# Reading a nanobody interface on an Arthrobacter DUF4352 protein

The target, a DUF4352 domain-containing protein from an unclassified Arthrobacter: MTDNGKTVASFVIKSIQVDPKCTNPSAMPSKNGHFVALEVSMQTDAALAESVNPQFGLAGYAWKAIAANGTTFNGDLMSFESIMCLPEAENFPSALGPGEKATGKIILDVPTPTGVLVHKQGFMPTGWEWQYPAK

The starting nanobody: QVQLQESGGGLVQAGGSLRLSCAASGITISKNMMAWYRQTPGKQRERIAIIMSDGTTGYVDSVKGRFTISRDDAKNTMYLQMNSLIPEDTAVYYCNLWASYYGRDGEFWGRGTQVTVSS

A model of the two together, with the target as the first chain:
Amino acid sequence: MTDNGKTVASFVIKSIQVDPKCTNPSAMPSKNGHFVALEVSMQTDAALAESVNPQFGLAGYAWKAIAANGTTFNGDLMSFESIMCLPEAENFPSALGPGEKATGKIILDVPTPTGVLVHKQGFMPTGWEWQYPAK
Amino acid sequence: QVQLQESGGGLVQAGGSLRLSCAASGITISKNMMAWYRQTPGKQRERIAIIMSDGTTGYVDSVKGRFTISRDDAKNTMYLQMNSLIPEDTAVYYCNLWASYYGRDGEFWGRGTQVTVSS
Repeated sequence: MTDNGKTVASFVIKSIQVDPKCTNPSAMPSKNGHFVALEVSMQTDAALAESVNPQFGLAGYAWKAIAANGTTFNGDLMSFESIMCLPEAENFPSALGPGEKATGKIILDVPTPTGVLVHKQGFMPTGWEWQYPAK
Repeated sequence: QVQLQESGGGLVQAGGSLRLSCAASGITISKNMMAWYRQTPGKQRERIAIIMSDGTTGYVDSVKGRFTISRDDAKNTMYLQMNSLIPEDTAVYYCNLWASYYGRDGEFWGRGTQVTVSS
């Protein structure tokens, strides 16, 4: 993954699970219908330290869901309910600084149990796509 | 440069009220997720209140009903109204923002403001 022709981070979606068991004692049911848990491993480049924004976050509002019938969901996949599904220690960190790495889970709140997840931030020329559940 | 500046902390008697402010500069807060955290010495920071992009709010049980998070987009400022304060609310309170900045998602923190509740 690059920004202005420089690598900013690399990450792998290690697994995709639909409707995981929420283990936070305060967990609440999905707002949109279903949860999808992404197990993520990411490493950021040390060159981020030279950026105006010397960090990179993967969990957030840059996720979209497309249903199997091709309909894009117009709502946010990050909800209060998705944030509360897992204890904070299991969640993927909000952001990584330069030359860091982490593994953790991102919980997304989606309307259907199957479809395509798209991640696209403003620096990206195109989005990245994953089918869920994983093939 | 993004800056979040908390204000409104201080010493207050139990049962009293305070309103904390978090003024943002270098970034617009509207439609972004924001939160208040607090930290007592020797413990990890605790998220106590959150306001989502769509305006939905959430609270931990220990402050629910007593604290209210809000934001004023015109002033680019988030607030925490704290009522019925108890000595256990004594902590440093931090403002937190999740936002896209120069095309990448990131997290931003204020420097904190001390709240001390005397019995």

The site is mostly loops, including target residues 51–62 and 121–123, beside a helical patch around F80 and I83. The binder's CDR3 lies along the loops, while CDR1 and CDR2 face target Y61, M78 and the helix.

Numbering is sequential along each chain, with no antibody scheme, and edits always name binder residues. All structures and binding outcomes here are computed, not measured.

## 1. Y101H/D105L/F108M

Y101 rests on target N53, D105 hydrogen-bonds through its backbone to target G57 and Q121, and F108 grazes target N53 and Q55. The candidate is predicted to bind far worse than the start. No reliable pose emerges, so contacts cannot explain the loss.

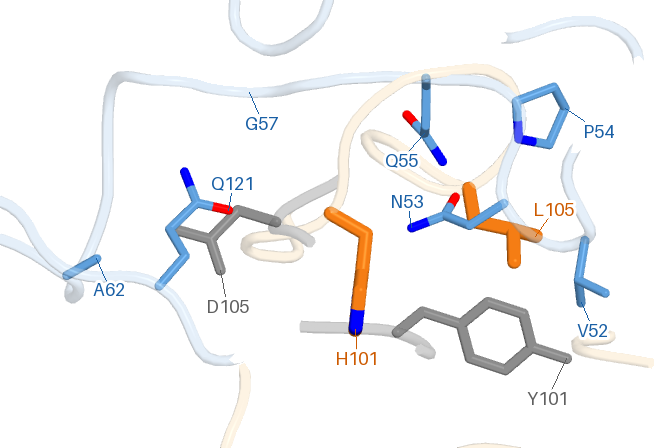
D105L and Y101H (old side chains gray, new orange) are overlaid on the earlier pose near target N53, G57 and Q121 (blue). The close-ups each come from a single predicted structure, whose polar contacts are dashed; the text goes by what most predictions agree on, which may be fewer bonds.

## 2. D54P/G58K/Y59D

D54 forms a salt bridge with target K31, while G58 and Y59 brush target F80. These edits are expected to reduce affinity sharply. The model cannot place the binder with confidence; proline removes a charge and may also distort CDR2.

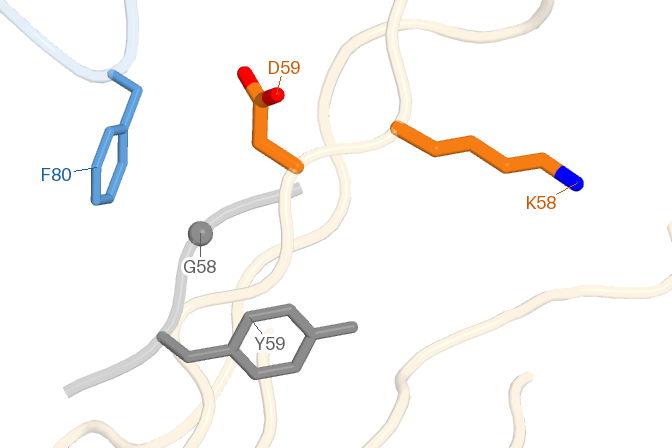
Y59D and G58K are overlaid on the earlier pose beside target F80.

## 3. S53I/E107V/F108H

S53 contacts target Y61, E107 hydrogen-bonds to target Q55 and S94, and F108 is peripheral. This candidate scores far below the running best. I53 loses the backbone bond to Y61, V107 loses the bond to S94, and CDR3 loses backbone bonds to target N53. Greasy, branched side chains may suit these polar spots poorly.

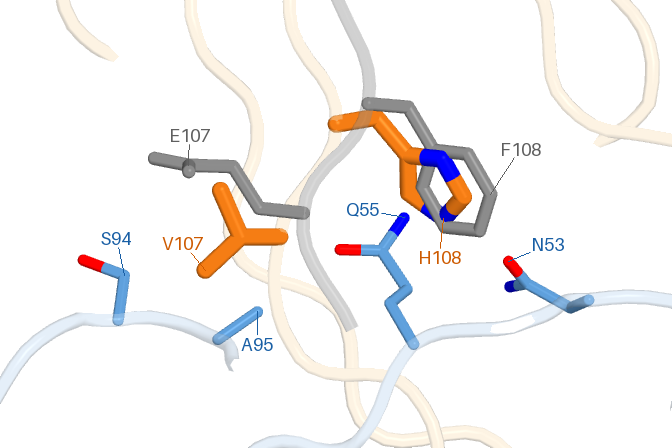
E107V and F108H are shown with target N53, Q55, S94 and A95.

## 4. M52F/S100E/D105E

M52 lies against target M78, S79, F80 and I83. S100 has no stable partner, and D105 contacts target G57 and Q121. The set is expected to hurt. F52 keeps its neighbors and both glutamates add hydrogen bonds to target backbone, but binder D54 now sits near target D76. That repulsion, or the cost of burying acids, may outweigh the gains.

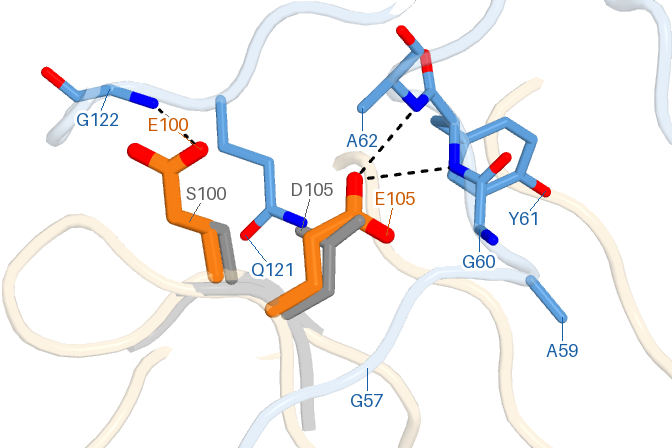
D105E and S100E are shown with target G57, G60, Y61, A62, Q121 and G122.

## 5. T56I/Y102R/E107Q

T56 skims target K31, Y102 leans on target V52, and E107 bonds to target Q55 and S94. Predicted binding is worse. R102 also reaches target N53, but Q107 drops the S94 hydrogen bond, and CDR1 and CDR2 lose contacts with target Y61 and M78. Those losses plausibly dominate.

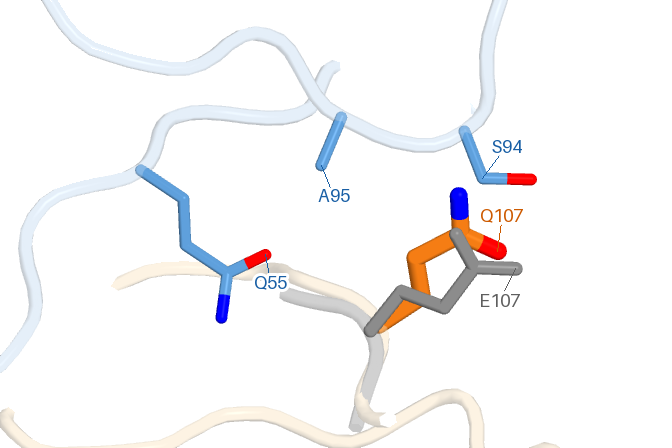
E107Q is shown with target Q55, S94 and A95.

## 6. T56D/G103Q/F108G

T56 and F108 make only glancing contact, while G103 pairs its backbone with that of target G122 and F123. The candidate is predicted to bind much worse. With no dependable pose, the cause remains unclear.

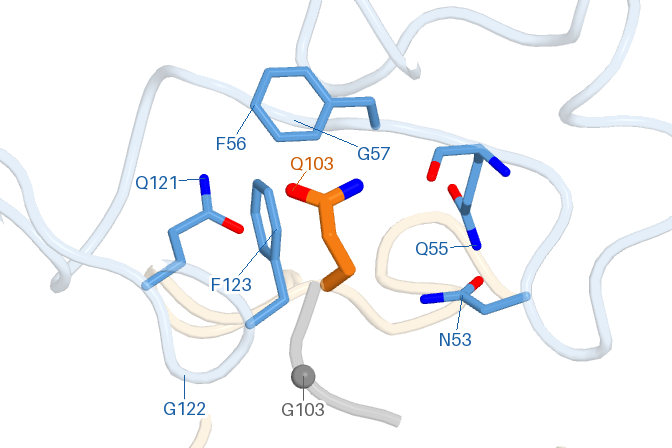
G103Q is overlaid on the earlier pose near target Q121, G122 and F123.

## 7. M33F/M52F/R104W

M33 touches target Y61 and M78, and M52 lies against the helical patch. R104 forms a salt bridge with target D3, hydrogen-bonds to target S51, N53 and Q55, and rests against target F56 and F123. A large drop in affinity is expected.

F33 gains target I83, while F52 loses M78 and I83. W104 fills space but gives up the D3 and S51 bonds, and binder D54 loses its salt bridge. Bulk probably cannot replace arginine's polar contacts.

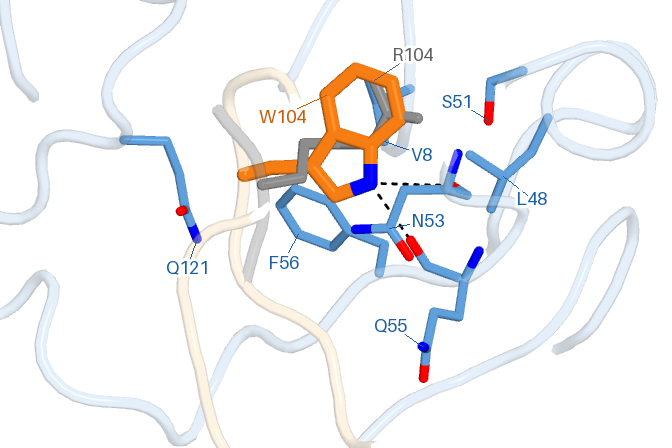
R104W is shown with target L48, S51, N53, Q55 and F56.

## 8. Y59V/G103F/E107S

Y59 grazes target F80, G103 pairs with the backbone of target G122 and F123, and E107 bonds to target Q55 and S94. This candidate is predicted to bind better and becomes the running best, carrying all its edits forward.

F103 preserves the backbone pairing and adds side-chain contact with the same residues. S107 keeps glutamate's bonds, V59 stays marginal, and binder framework residues Y37 and R47 now meet target E88. Added contact without lost hydrogen bonds may explain the gain, though no edit is isolated.

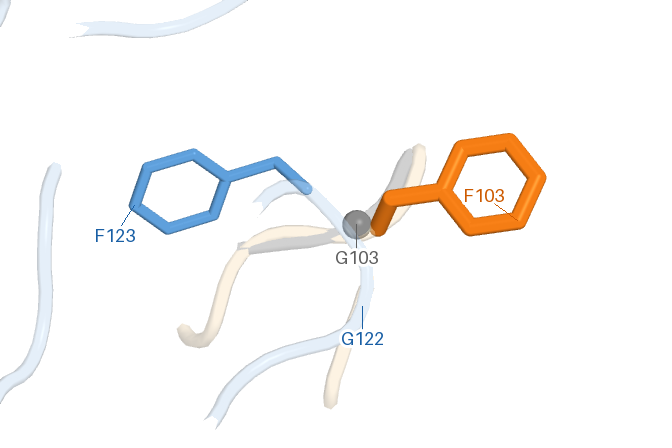
G103F is shown with target G122 and F123.

## 9. Y101G/R104S/S107E

Y101 holds target N53, R104 bridges to target D3 amid its hydrogen-bond network, and S107 bonds to target Q55 and S94. The result scores far below the running best. E107 retains serine's contacts, but G101 disengages and S104 only brushes N53. Removing two large side chains probably leaves CDR3 poorly anchored.

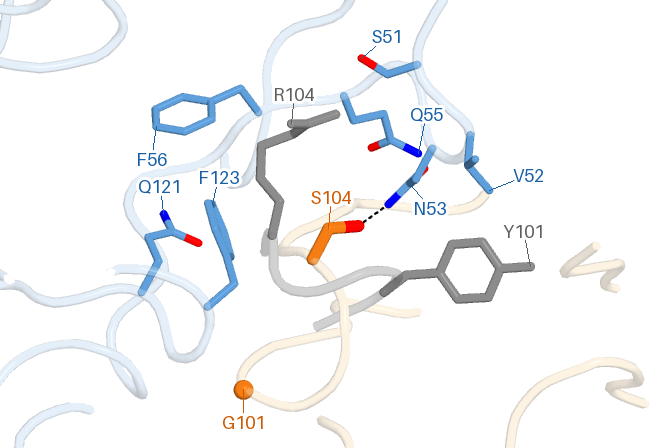
R104S and Y101G are shown with target S51, N53, Q55, F56 and F123.

## 10. M33F/I50M/F103E

M33 touches target Y61 and M78, I50 touches target F80, and F103 lies along target G122 and F123. These edits are expected to enhance affinity, and all pass into the new running best.

F33 adds target I83, and M50 adds target I83 and M84, although binder S53 loses a hydrogen bond to target Y61. E103 keeps phenylalanine's contacts, so a ring seems unnecessary there. Fuller coverage of the hydrophobic helix is the likely benefit.

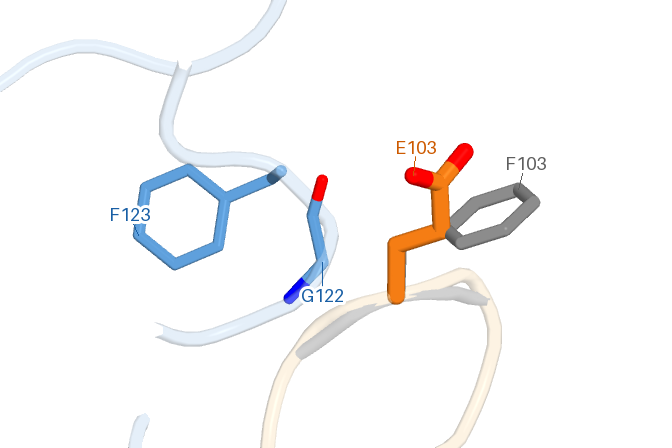
F103E is shown with target G122 and F123.

## 11. Y101G/E103R/S107E

Y101 now rests on target V52 and N53, E103 pairs with target G122 and F123, and S107 bonds to target Q55 and S94. Predicted affinity falls steeply, and no trustworthy pose is found. Glutamate at 107 was accommodated in the start, so suspicion falls more on losing tyrosine or reversing the charge at 103.

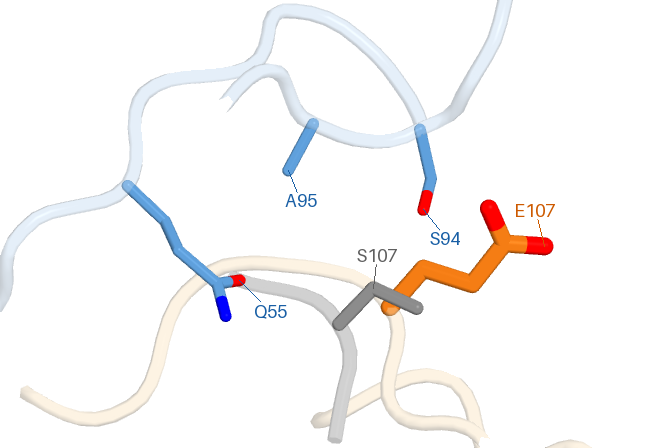
S107E is shown with target Q55, S94 and A95.

## 12. Y102F/R104K/D105P

Y102 touches target V52, R104 reaches target D3 and S51, and D105 makes backbone bonds to target G57 and Q121. The combination is expected to hurt badly. F102 loses its contact, K104 merely rests on target N53, and P105 loses its hydrogen bonds. Lysine lacks arginine's branched donor group and proline has no backbone NH, which may together undo the network.

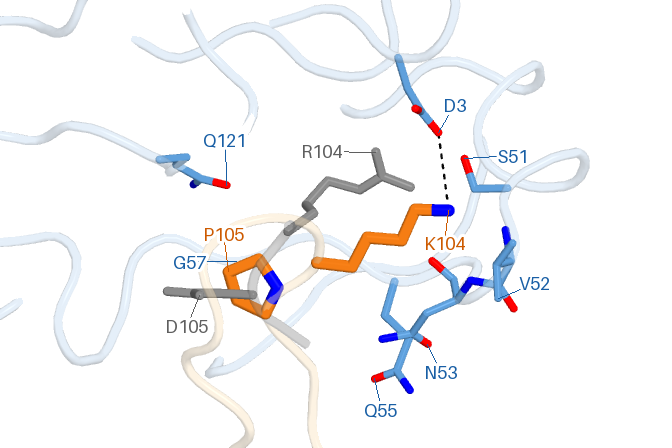
R104K and D105P are shown with target D3, S51, N53, G57 and Q121.

## 13. W98F/Y101G/S107E

W98 spans target A59, G60, M78 and S94, Y101 covers target V52 and N53, and S107 bonds to target Q55 and S94. The candidate scores far below the running best. Its pose is uncertain, and because Y101G/S107E also appears in candidates 9 and 11, W98F cannot be judged separately.

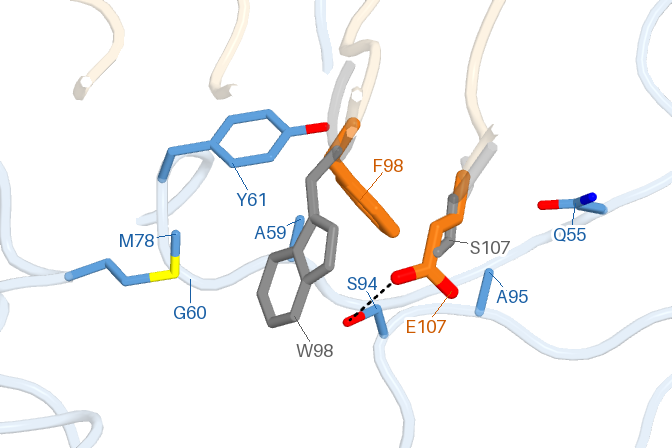
W98F and S107E are shown with target Q55, A59, G60, M78 and S94.

## 14. F33Y/Y101D/Y102F

F33 contacts target Y61, M78 and I83, while the two tyrosines rest on target V52 and N53. Binding is predicted to be far worse. The pose changes, Y33 loses I83, and neither D101 nor F102 holds a steady contact. Losing the grip on V52 and N53 may let the binder shift.

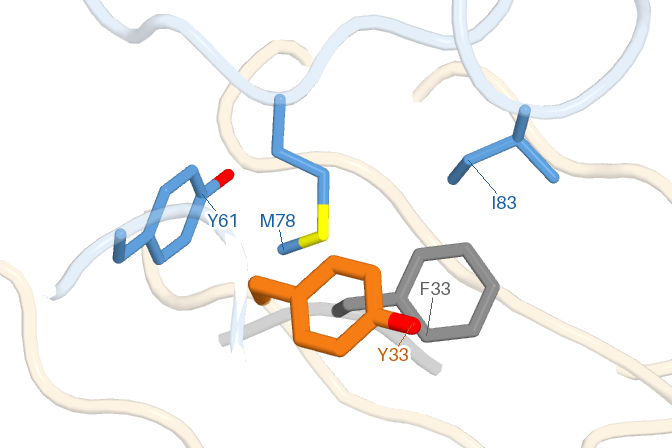
F33Y is shown with target Y61, M78 and I83.

## 15. K31R/D54P/G106T

Binder K31 grazes target Y61, D54 pairs with the target's own K31, and G106 skims target Q55 and A95. The edits are expected to reduce affinity greatly. T106 gains a hydrogen bond to target N53, but R31 and P54 have no stable partners, and binder M52 loses target I83. As in candidate 2, proline may cost both the salt bridge and CDR2's shape.

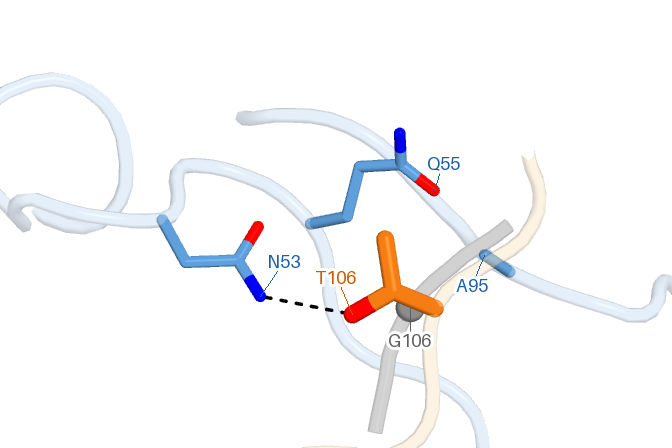
G106T is shown with target N53, Q55 and A95.

## 16. M52Y/R104I/D105E

M52 sits against target M78, S79, F80 and I83, while R104 and D105 hydrogen-bond to the target loops. This candidate is predicted to bind far worse. No credible pose is available to explain it, though isoleucine cannot make arginine's salt bridge.

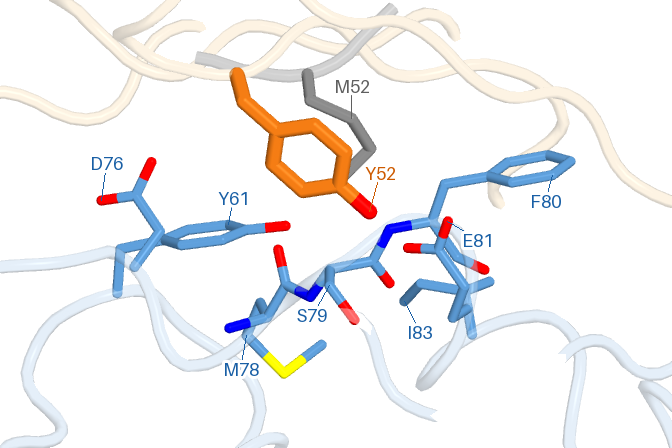
M52Y is shown with target M78, S79, F80 and I83.

## The resulting design

The overall best is candidate 10: QVQLQESGGGLVQAGGSLRLSCAASGITISKNFMAWYRQTPGKQRERIAMIMSDGTTGVVDSVKGRFTISRDDAKNTMYLQMNSLIPEDTAVYYCNLWASYYERDGSFWGRGTQVTVSS

It differs from the start by M33F/I50M/Y59V/G103E/E107S and is predicted to bind far better, with a confidently modelled interface.

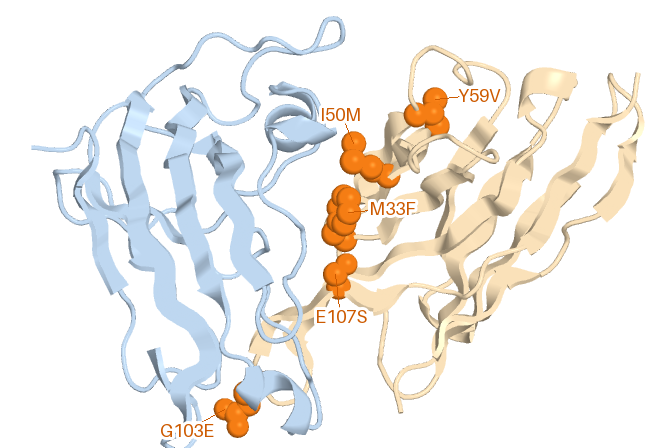
The final complex shows the target in pale blue, the binder in pale orange and the changed side chains as orange spheres.

## What this target wants

Every candidate combines edits, so these preferences are inferences. Against the target's Y61, M78 and F80–M84 patch, the predictions favor hydrophobic coverage from binder F33, M50 and M52, with W98 nearby.

Along the loops, they favor binder R104 for target D3 and S51, Y101 for target V52 and N53, and Y102 beside it. Backbone hydrogen bonds from binder 103 and 105 should stay intact. Position 103 accommodates phenylalanine or glutamate, 105 is best left as aspartate, and 107 suits serine or glutamate, which both bond to target S94. At the edges, binder D54 pairs with target K31, and binder Y37 and R47 with target E88.

The predictions argue against replacing binder Y101 or R104, placing proline at 54 or 105, putting a ring at 52, or gaining new contacts at the expense of the existing polar network.